# Fitting a nanobody to the helical face of a plasmid stabilization protein

The nanobody covers a mostly helical surface of a plasmid stabilization protein from Bacteroidota. Its CDR2 loop meets an aromatic patch bordered by acidic residues, while CDR3 lies across aliphatic and basic side chains and reaches a target loop.

Target sequence: MKIKPFSTELSDEAEADFDKSYEFYYQDSPKVADTLFIRINLSFENIKQNPKSFPVAHKDVRKYVVKKFPFVIYYRIVDAVIQVAAIFHTSRNSEIWDERI

Starting nanobody: QVQLVESGGGLVQPGGSLRLSCAASGSTISLSADGWYRQAPGKQRELVAHIGLRGTTNYADSVKGRFTISRDNAKNTVYLQMNSLKPEDTAVYYCNEERVIVNIAEGGRIDWEDSWGQGTQVTVSS

Modelled complex:
Amino acid sequence: MKIKPFSTELSDEAEADFDKSYEFYYQDSPKVADTLFIRINLSFENIKQNPKSFPVAHKDVRKYVVKKFPFVIYYRIVDAVIQVAAIFHTSRNSEIWDERI
Amino acid sequence: QVQLVESGGGLVQPGGSLRLSCAASGSTISLSADGWYRQAPGKQRELVAHIGLRGTTNYADSVKGRFTISRDNAKNTVYLQMNSLKPEDTAVYYCNEERVIVNIAEGGRIDWEDSWGQGTQVTVSS
């Protein structure tokens, strides 16, 4: 029996967030940058398996704390789609919500 | 078990070009980061070019603009296009592959496995 799975869609802003972070780590350690990349994709898989299990951060946006890295994935659920709105370093201010939500 | 075989080295005049290839065998396609390193006699091995899992590239300053790393995942092959070669580029060139292993049963633990080729000689001399 096959259950219809959730899919993941990143906004242009979320892709830009990750690209900047990846480049930052890549300059110093390509292996760390690539490990972050793998960890982010594992995080997407974890979210898809239990999309409503993670806390609501703002309105209909939920947050997922990335394992082993100081990053948070902000996402919303629309039908069967995980819409990723942001991928932020944990030190960033959430004021960006007013511009992206 | 992964085996790496470099090819395409040789003797070339200054200003010439060579294309090195690094073919991987022994396992199915997986995620890997790849690099080219070189070692001249009496010197330490140095990074020449690197390509990450996402295709981001990085080059030693001494080769920027002259060398290009690329990867063909369908052929499990990594290339180094070397243009405008100089005598200072003379070295044994080694390919390196770092394969990622994700252990799902162990909470998503990430391991890296390194493989190295035996090297191919590049000699730039008039």
């Amino acid at each position: 029996m096959k259950i219809k799975p959730f899919s993941t869609e990143l906004s242009d802003e979320a892709e830009a967030d990750f690209d900047k972070s990846y480049e930052f780590y890549y300059q110093d350690s390509p292996k760390v940058a690539d490990t972050l990349f793998i960890r982010i994709n594992l995080s997407f898989e974890n979210i898809k398996q239990n999309p409503k299990s993670f806390p609501v951060a703002h309105k209909d946006v939920r947050k997922y704390v990335v394992k082993k890295f100081p990053f948070v994935i902000y996402y919303r659920i629309v039908d069967a789609v995980i819409q990723v709105a942001a991928i932020f370093h944990t030190s960033r201010n959430s004021e960006i919500w007013d511009e992206r939500i | 078990q992964v085996q790496l075989v470099e090819s395409g080295g040789g003797l070339v005049q200054p200003g010439g070009s060579l294309r090195l290839s690094c073919a991987a065998s022994g396992s199915t396609i997986s995620l890997s980061a790849d690099g080219w390193y070189r070692q001249a006699p009496g010197k330490q091995r140095e990074l020449v070019a690197h390509i990450g899992l996402r295709g981001t590239t990085n080059y030693a300053d001494s080769v920027k603009g002259r060398f290009t790393i690329s990867r063909d995942n369908a052929k499990n092959t990594v290339y180094l296009q070397m243009n405008s070669l100089k005598p200072e580029d003379t070295a044994v060139y080694y390919c390196n592959e770092e394969r990622v292993i994700v252990n799902i049963a162990e909470g998503g633990r990430i391991d890296w496995e390194d493989s190295w080729g035996q090297g191919t000689q590049v000699t730039v001399s008039s």

All structures and outcomes here come from computed predictions, not from measurements of binding. Mutations are always in the binder, and each trial is built on and compared with the running best.

## 1. Gly52Ser

Gly52Ser, in CDR2, gives a predicted gain over the starting design. Glycine's backbone hydrogen bond to target Tyr26 gives way to a serine hydrogen bond to target Tyr22. Binder Asn58 replaces His50 against target Tyr26, and binder Leu53 leaves target Phe37. A small polar side chain plausibly suits this spot beside the tyrosines. Ser52 is carried forward.

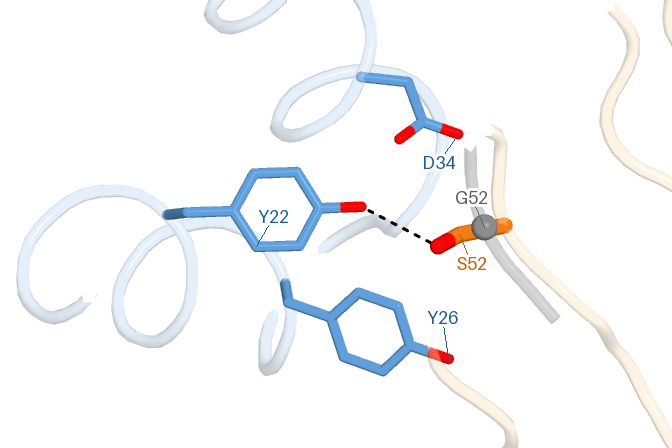
Gly52Ser beside target Tyr22, Tyr26 and Asp34, with the old residue in gray, the new one in orange and target residues in blue. Here and below, any dashes link polar atoms that lie close in one sampled model; a bond that most other predictions lack is treated as absent in the text.

## 2. Thr28Asp, Val100Pro, Val102Ile, Gly108Asn

This combination ranks about level with the running best. Position 28, in CDR1, has no stable contact either way. In CDR3, Pro100 still rests on target Ile38, Ile102 touches that residue as well as target Leu42, and Asn108 preserves the backbone hydrogen bond to target Arg39. Binder Leu53 regains target Phe37, but the extra packing brings no net benefit, and nothing is kept.

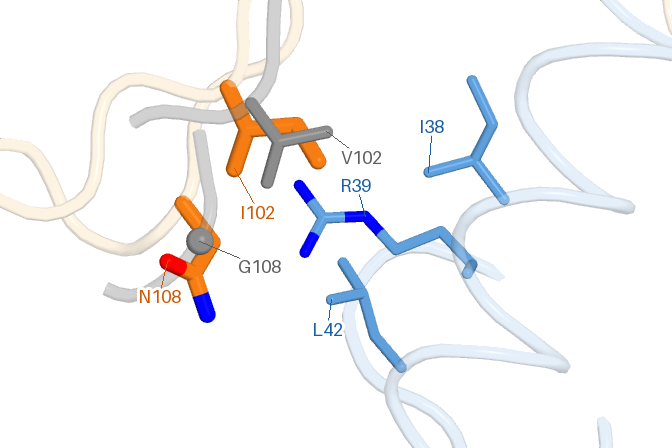
Val102Ile and Gly108Asn with target Ile38, Arg39 and Leu42.

## 3. Arg54Lys, Ile104Trp, Gly108Trp, Ile110Gln

Together these cause a large predicted loss. Lys54 stays on the aromatic patch but lacks arginine's salt bridge to target Asp19. Gln110 hydrogen-bonds to target Thr35, giving up isoleucine's packing against Thr35 and Arg39. Both tryptophans settle on target Leu42, with Trp108 also reaching target Asn46 and Lys67. Added bulk or lost nonpolar packing could be responsible, and the set is dropped.

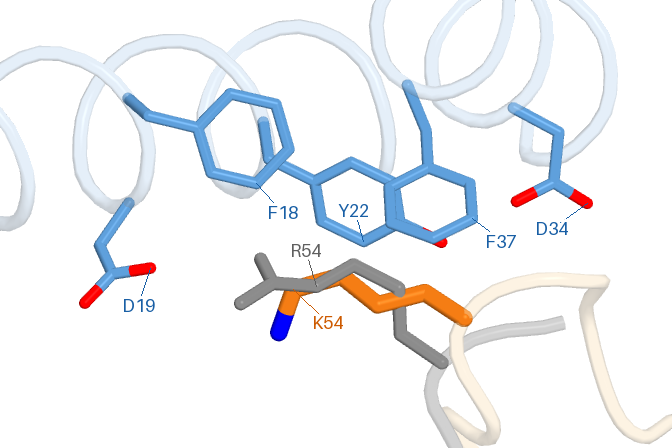
Arg54Lys among target Phe18, Asp19, Tyr22 and Phe37.

## 4. Gly108Asn

On its own, Gly108Asn leaves the ranking essentially unchanged. The hydrogen bond to target Arg39 survives, as it uses the binder's backbone, and asparagine adds a contact with target Leu42 that seems to matter little. The running best keeps glycine.

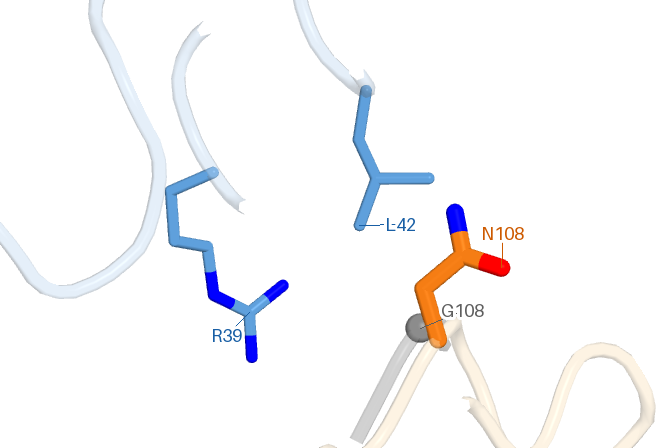
Gly108Asn next to target Arg39 and Leu42.

## 5. Arg54Phe

Arg54Phe is expected to reduce affinity. Like arginine, phenylalanine lies against target Phe18, Tyr22 and Phe37. It loses the salt bridge to target Asp19 and gains a backbone hydrogen bond to target Asp34, while binder Leu53 picks up target Phe37. A rigid ring may fit this patch less well than a flexible chain, though the contacts do not establish the cause. Arginine stays.

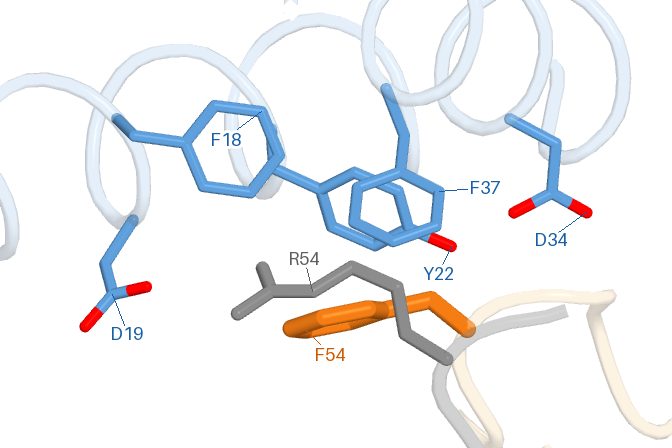
Arg54Phe with target Phe18, Asp19, Tyr22, Asp34 and Phe37.

## 6. Gly108Ser

Gly108Ser is neither superior nor inferior by the score. Serine makes the same backbone hydrogen bond to target Arg39 and adds nothing, suggesting that glycine's flexibility is unnecessary here. The running best stands.

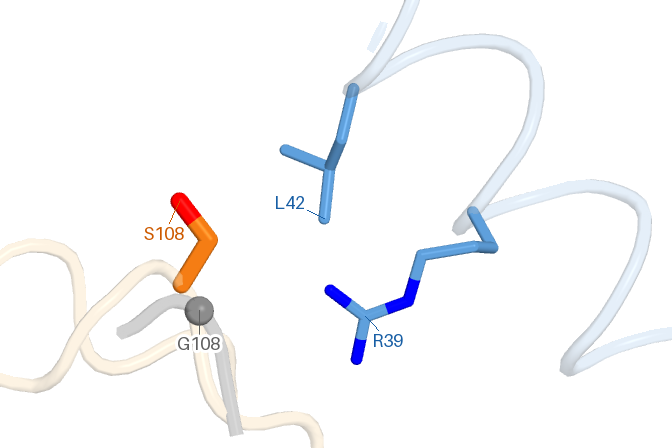
Gly108Ser near target Arg39 and Leu42.

## 7. Leu53Ile

With Leu53Ile, in CDR2, the design ranks higher. The residue keeps its backbone hydrogen bond and packing with target Asp34, but its nonpolar contact shifts from target Ile38 to Phe37. Binder Arg54 also gains a backbone hydrogen bond to target Asp34. Isoleucine branches closer to the main chain, which may seat the loop better on the aromatic patch. Ile53 joins the running best.

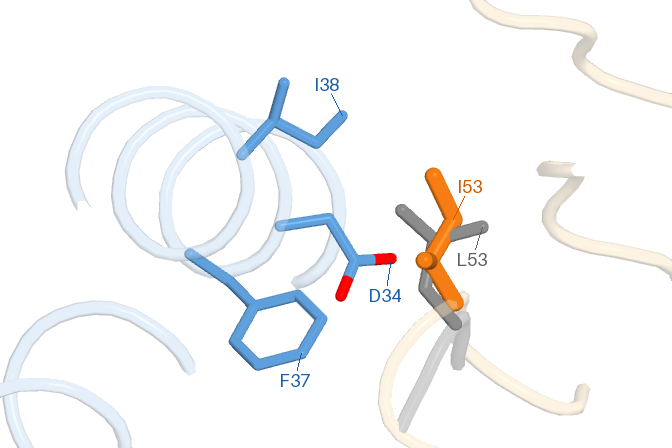
Leu53Ile against target Asp34, Phe37 and Ile38.

## 8. Ser30Gly, Asn58Lys, Gly108Asp, Trp112Tyr

This set is inferior by the score. In CDR3, Trp112 covers target Lys31 and Asp34 and hydrogen-bonds to Thr35, whereas tyrosine retains only Lys31. Binder Arg54 also loses its bond to target Asp34, and position 30 remains without stable contacts.

There are additions too: Lys58 and its CDR2 neighbours engage target Tyr26 more fully, and Asp108 forms a salt bridge with target Lys67. The smaller ring at 112 may outweigh these, but its effect is not isolated. None is kept.

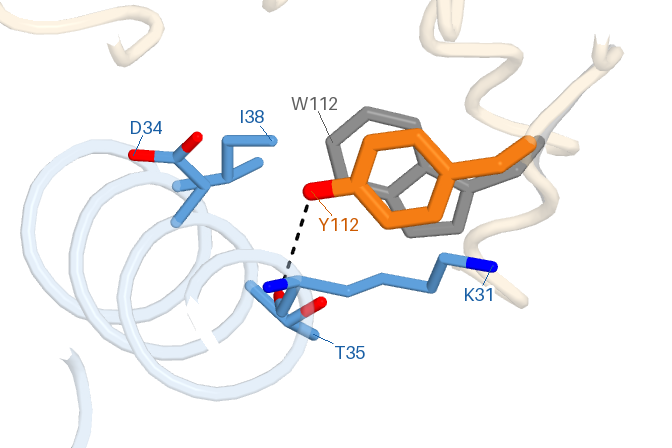
Trp112Tyr alongside target Lys31, Asp34, Thr35 and Ile38.

## 9. Leu31Glu, Ile53Leu, Ile104Pro, Trp112Tyr

The resulting design ranks far lower. Tyr112 keeps target Lys31 and Thr35 but loses Asp34. Leu53 adds a contact with target Ile38, yet reverses an earlier predicted gain. Binder positions 31 and 104 have no lasting target contact before or after. These modest changes do not explain so large a drop, and all are discarded.

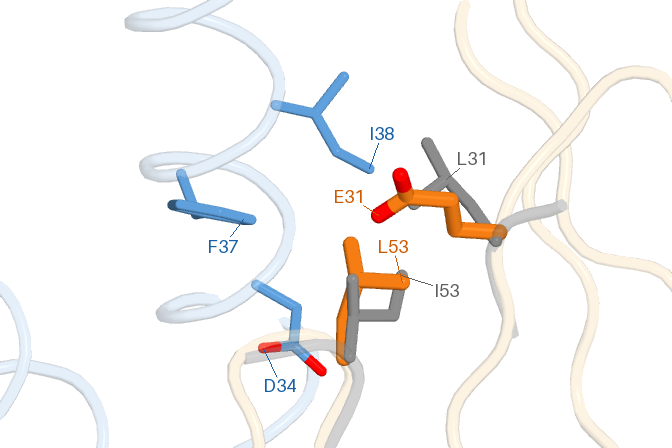
Ile53Leu and Leu31Glu, shown with target Asp34, Phe37 and Ile38.

## 10. Ser52Tyr, Glu98Thr, Val102Ala, Arg109Phe

These mutations are expected to reduce affinity sharply. The nanobody cannot be placed reliably, so its new contacts are unknown. In the running best, Ser52 bonds to target Tyr22, Glu98 pairs with target Lys31, Val102 meets target Leu42, and Arg109 only grazes target Arg39. Crowding at 52, a lost charge and reduced packing are all possible causes. The running best is unchanged.

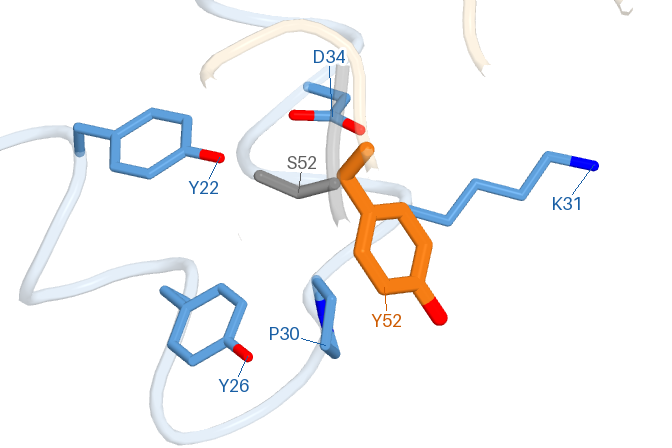
Ser52Tyr with target Tyr22, Tyr26, Pro30, Lys31 and Asp34.

## 11. Ser52Phe, Arg54Lys, Thr57Tyr, Glu98Asp

A large predicted loss follows, with no trustworthy model of the complex. Phenylalanine cannot supply serine's hydrogen bond to target Tyr22 and may be too big for the site. Lys54 and Asp98 keep their charges but have less reach toward target Asp19 and Lys31, while Tyr57 replaces a residue at the fringe of the interface. The causes cannot be separated, and the set is rejected.

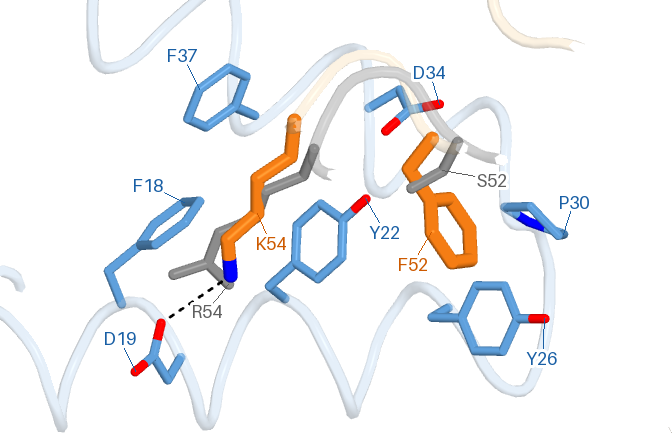
Arg54Lys and Ser52Phe with target Phe18, Asp19, Tyr22, Tyr26 and Phe37.

## 12. Thr56Leu, Asn58Ser, Val100Pro, Gly108Asn

This combination is expected to enhance affinity. Where Thr56 touches only target Tyr26, leucine spreads across Tyr22, Glu23 and Tyr26 and adds a backbone hydrogen bond to the last. Ser58 turns a glancing contact with target Tyr26 into packing and hydrogen bonding. Binder Ser52 also meets that ring, and the backbone bond of Arg54 moves from target Asp34 to Tyr22.

In CDR3, Pro100 stays on target Ile38, Asn108 adds target Leu42, and Ile110 leaves target Thr35. Since both CDR3 mutations appeared in neutral trials, a closer fit around target Tyr26 is the likelier explanation, although no single mutation can be credited. All four are carried forward.

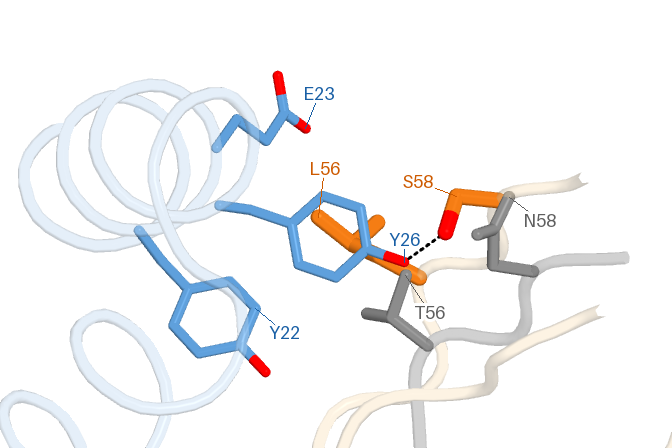
Thr56Leu and Asn58Ser beside target Tyr22, Glu23 and Tyr26.

## 13. Ser52Tyr, Thr57Met, Ile110Val, Trp112Lys

By the score this variant is far inferior, and its placement is too uncertain to show contacts. Tyr52 may crowd the target tyrosines, and Val110 shortens a side chain that covers target Ile38, Arg39 and Leu42. Lys112 swaps a broad ring for a positive charge near target Lys31. Any of these, or the more peripheral Met57, could contribute. None is retained.

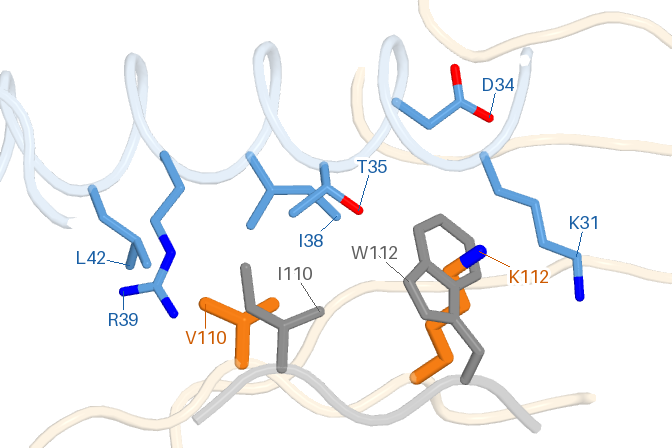
Ile110Val and Trp112Lys with target Lys31, Asp34, Thr35, Ile38, Arg39 and Leu42.

## 14. Thr57Ile

Thr57Ile brings no appreciable predicted change. Threonine only brushes target Tyr26. Isoleucine makes a backbone hydrogen bond to it, but binder Ser58 stops packing against the ring, so the effects may cancel. Threonine remains.

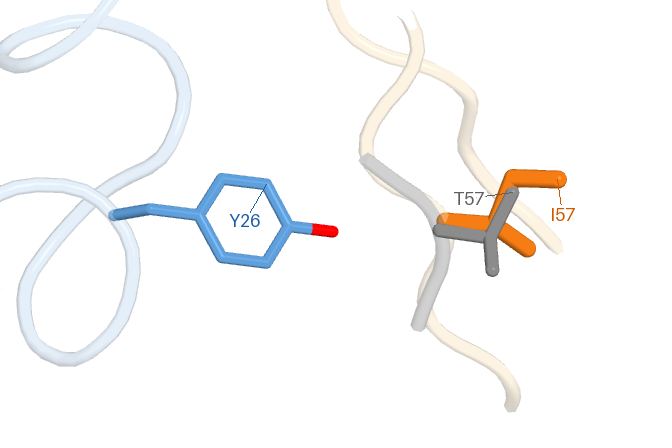
Thr57Ile next to target Tyr26.

## 15. Arg54Leu

Arg54Leu ranks about the same as the running best. Leucine preserves the packing against target Phe18, Tyr22 and Phe37 and the backbone bond to Tyr22, without a salt bridge to Asp19. The charge therefore seems dispensable in this background, and phenylalanine's earlier predicted loss may reflect shape. The running best keeps arginine.

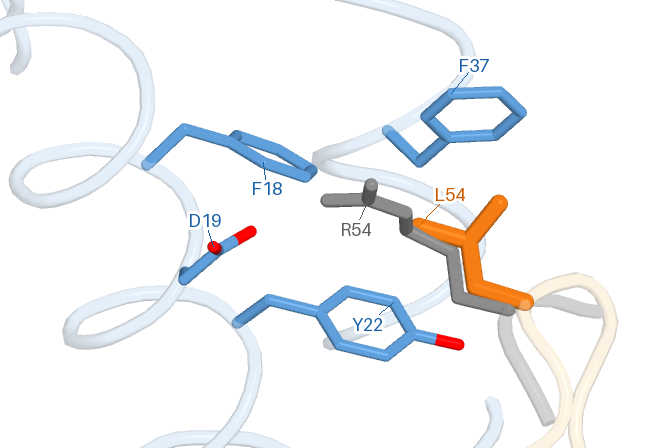
Arg54Leu among target Phe18, Asp19, Tyr22 and Phe37.

## 16. Val102Phe

Val102Phe alone produces a large predicted loss. The ring contacts target Ile38 instead of Leu42, and over in CDR2, Ser58 loses its packing against target Tyr26. Isoleucine, tolerated within trial 2, kept the contact with target Leu42, so phenylalanine is probably too bulky to sit there. Valine is retained.

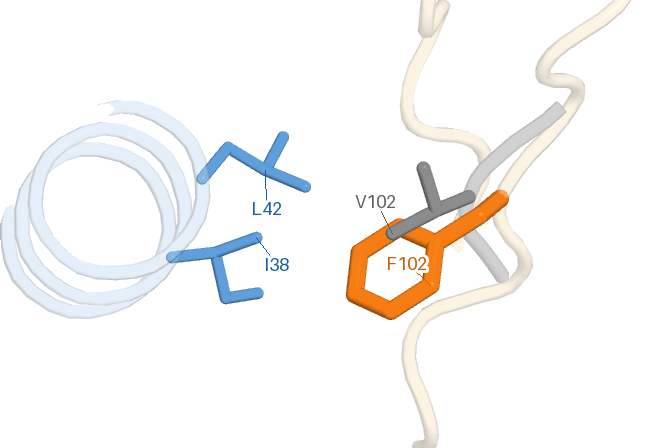
Val102Phe with target Ile38 and Leu42.

## The final design and what this target wants

The overall best comes from trial 12 and ranks far higher than the start, with a confidently predicted interface. It carries Gly52Ser, Leu53Ile, Thr56Leu, Asn58Ser, Val100Pro and Gly108Asn.

Final nanobody: QVQLVESGGGLVQPGGSLRLSCAASGSTISLSADGWYRQAPGKQRELVAHISIRGLTSYADSVKGRFTISRDNAKNTVYLQMNSLKPEDTAVYYCNEERPIVNIAEGNRIDWEDSWGQGTQVTVSS

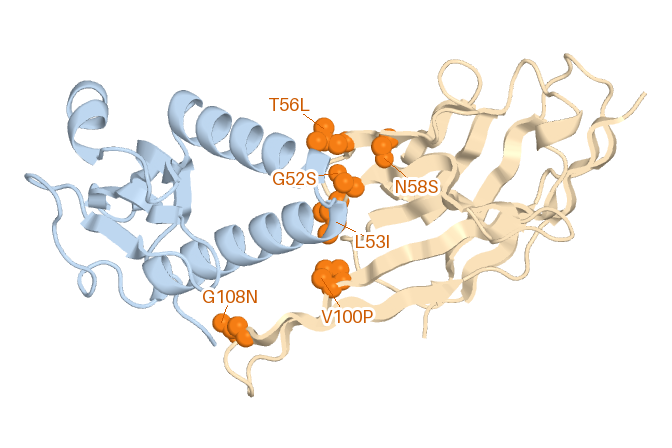
The final complex, with the target in pale blue, the binder in pale orange and side chains that differ from the start as orange spheres.

In CDR2, the predictions favor a close fit to the aromatic patch: a small hydrogen-bonding serine at 52 for target Tyr22, isoleucine at 53 for target Phe37, and arginine or leucine at 54. Leu56 and Ser58, tested only as part of a group, surround target Tyr26.

In CDR3, they favor keeping a compact aliphatic residue at 102 against target Leu42. The best designs also retain Glu98 opposite target Lys31, and Ile110 and Trp112 along the helix, though none was varied alone. Position 108 bonds through its backbone and accepts glycine, serine or asparagine.

The predictions argue against phenylalanine at 54 or 102 and, from combined mutations only, against aromatics at 52 or replacing Trp112. Overall, they favor side chains that match the shape of this surface over those that merely add bulk or contacts.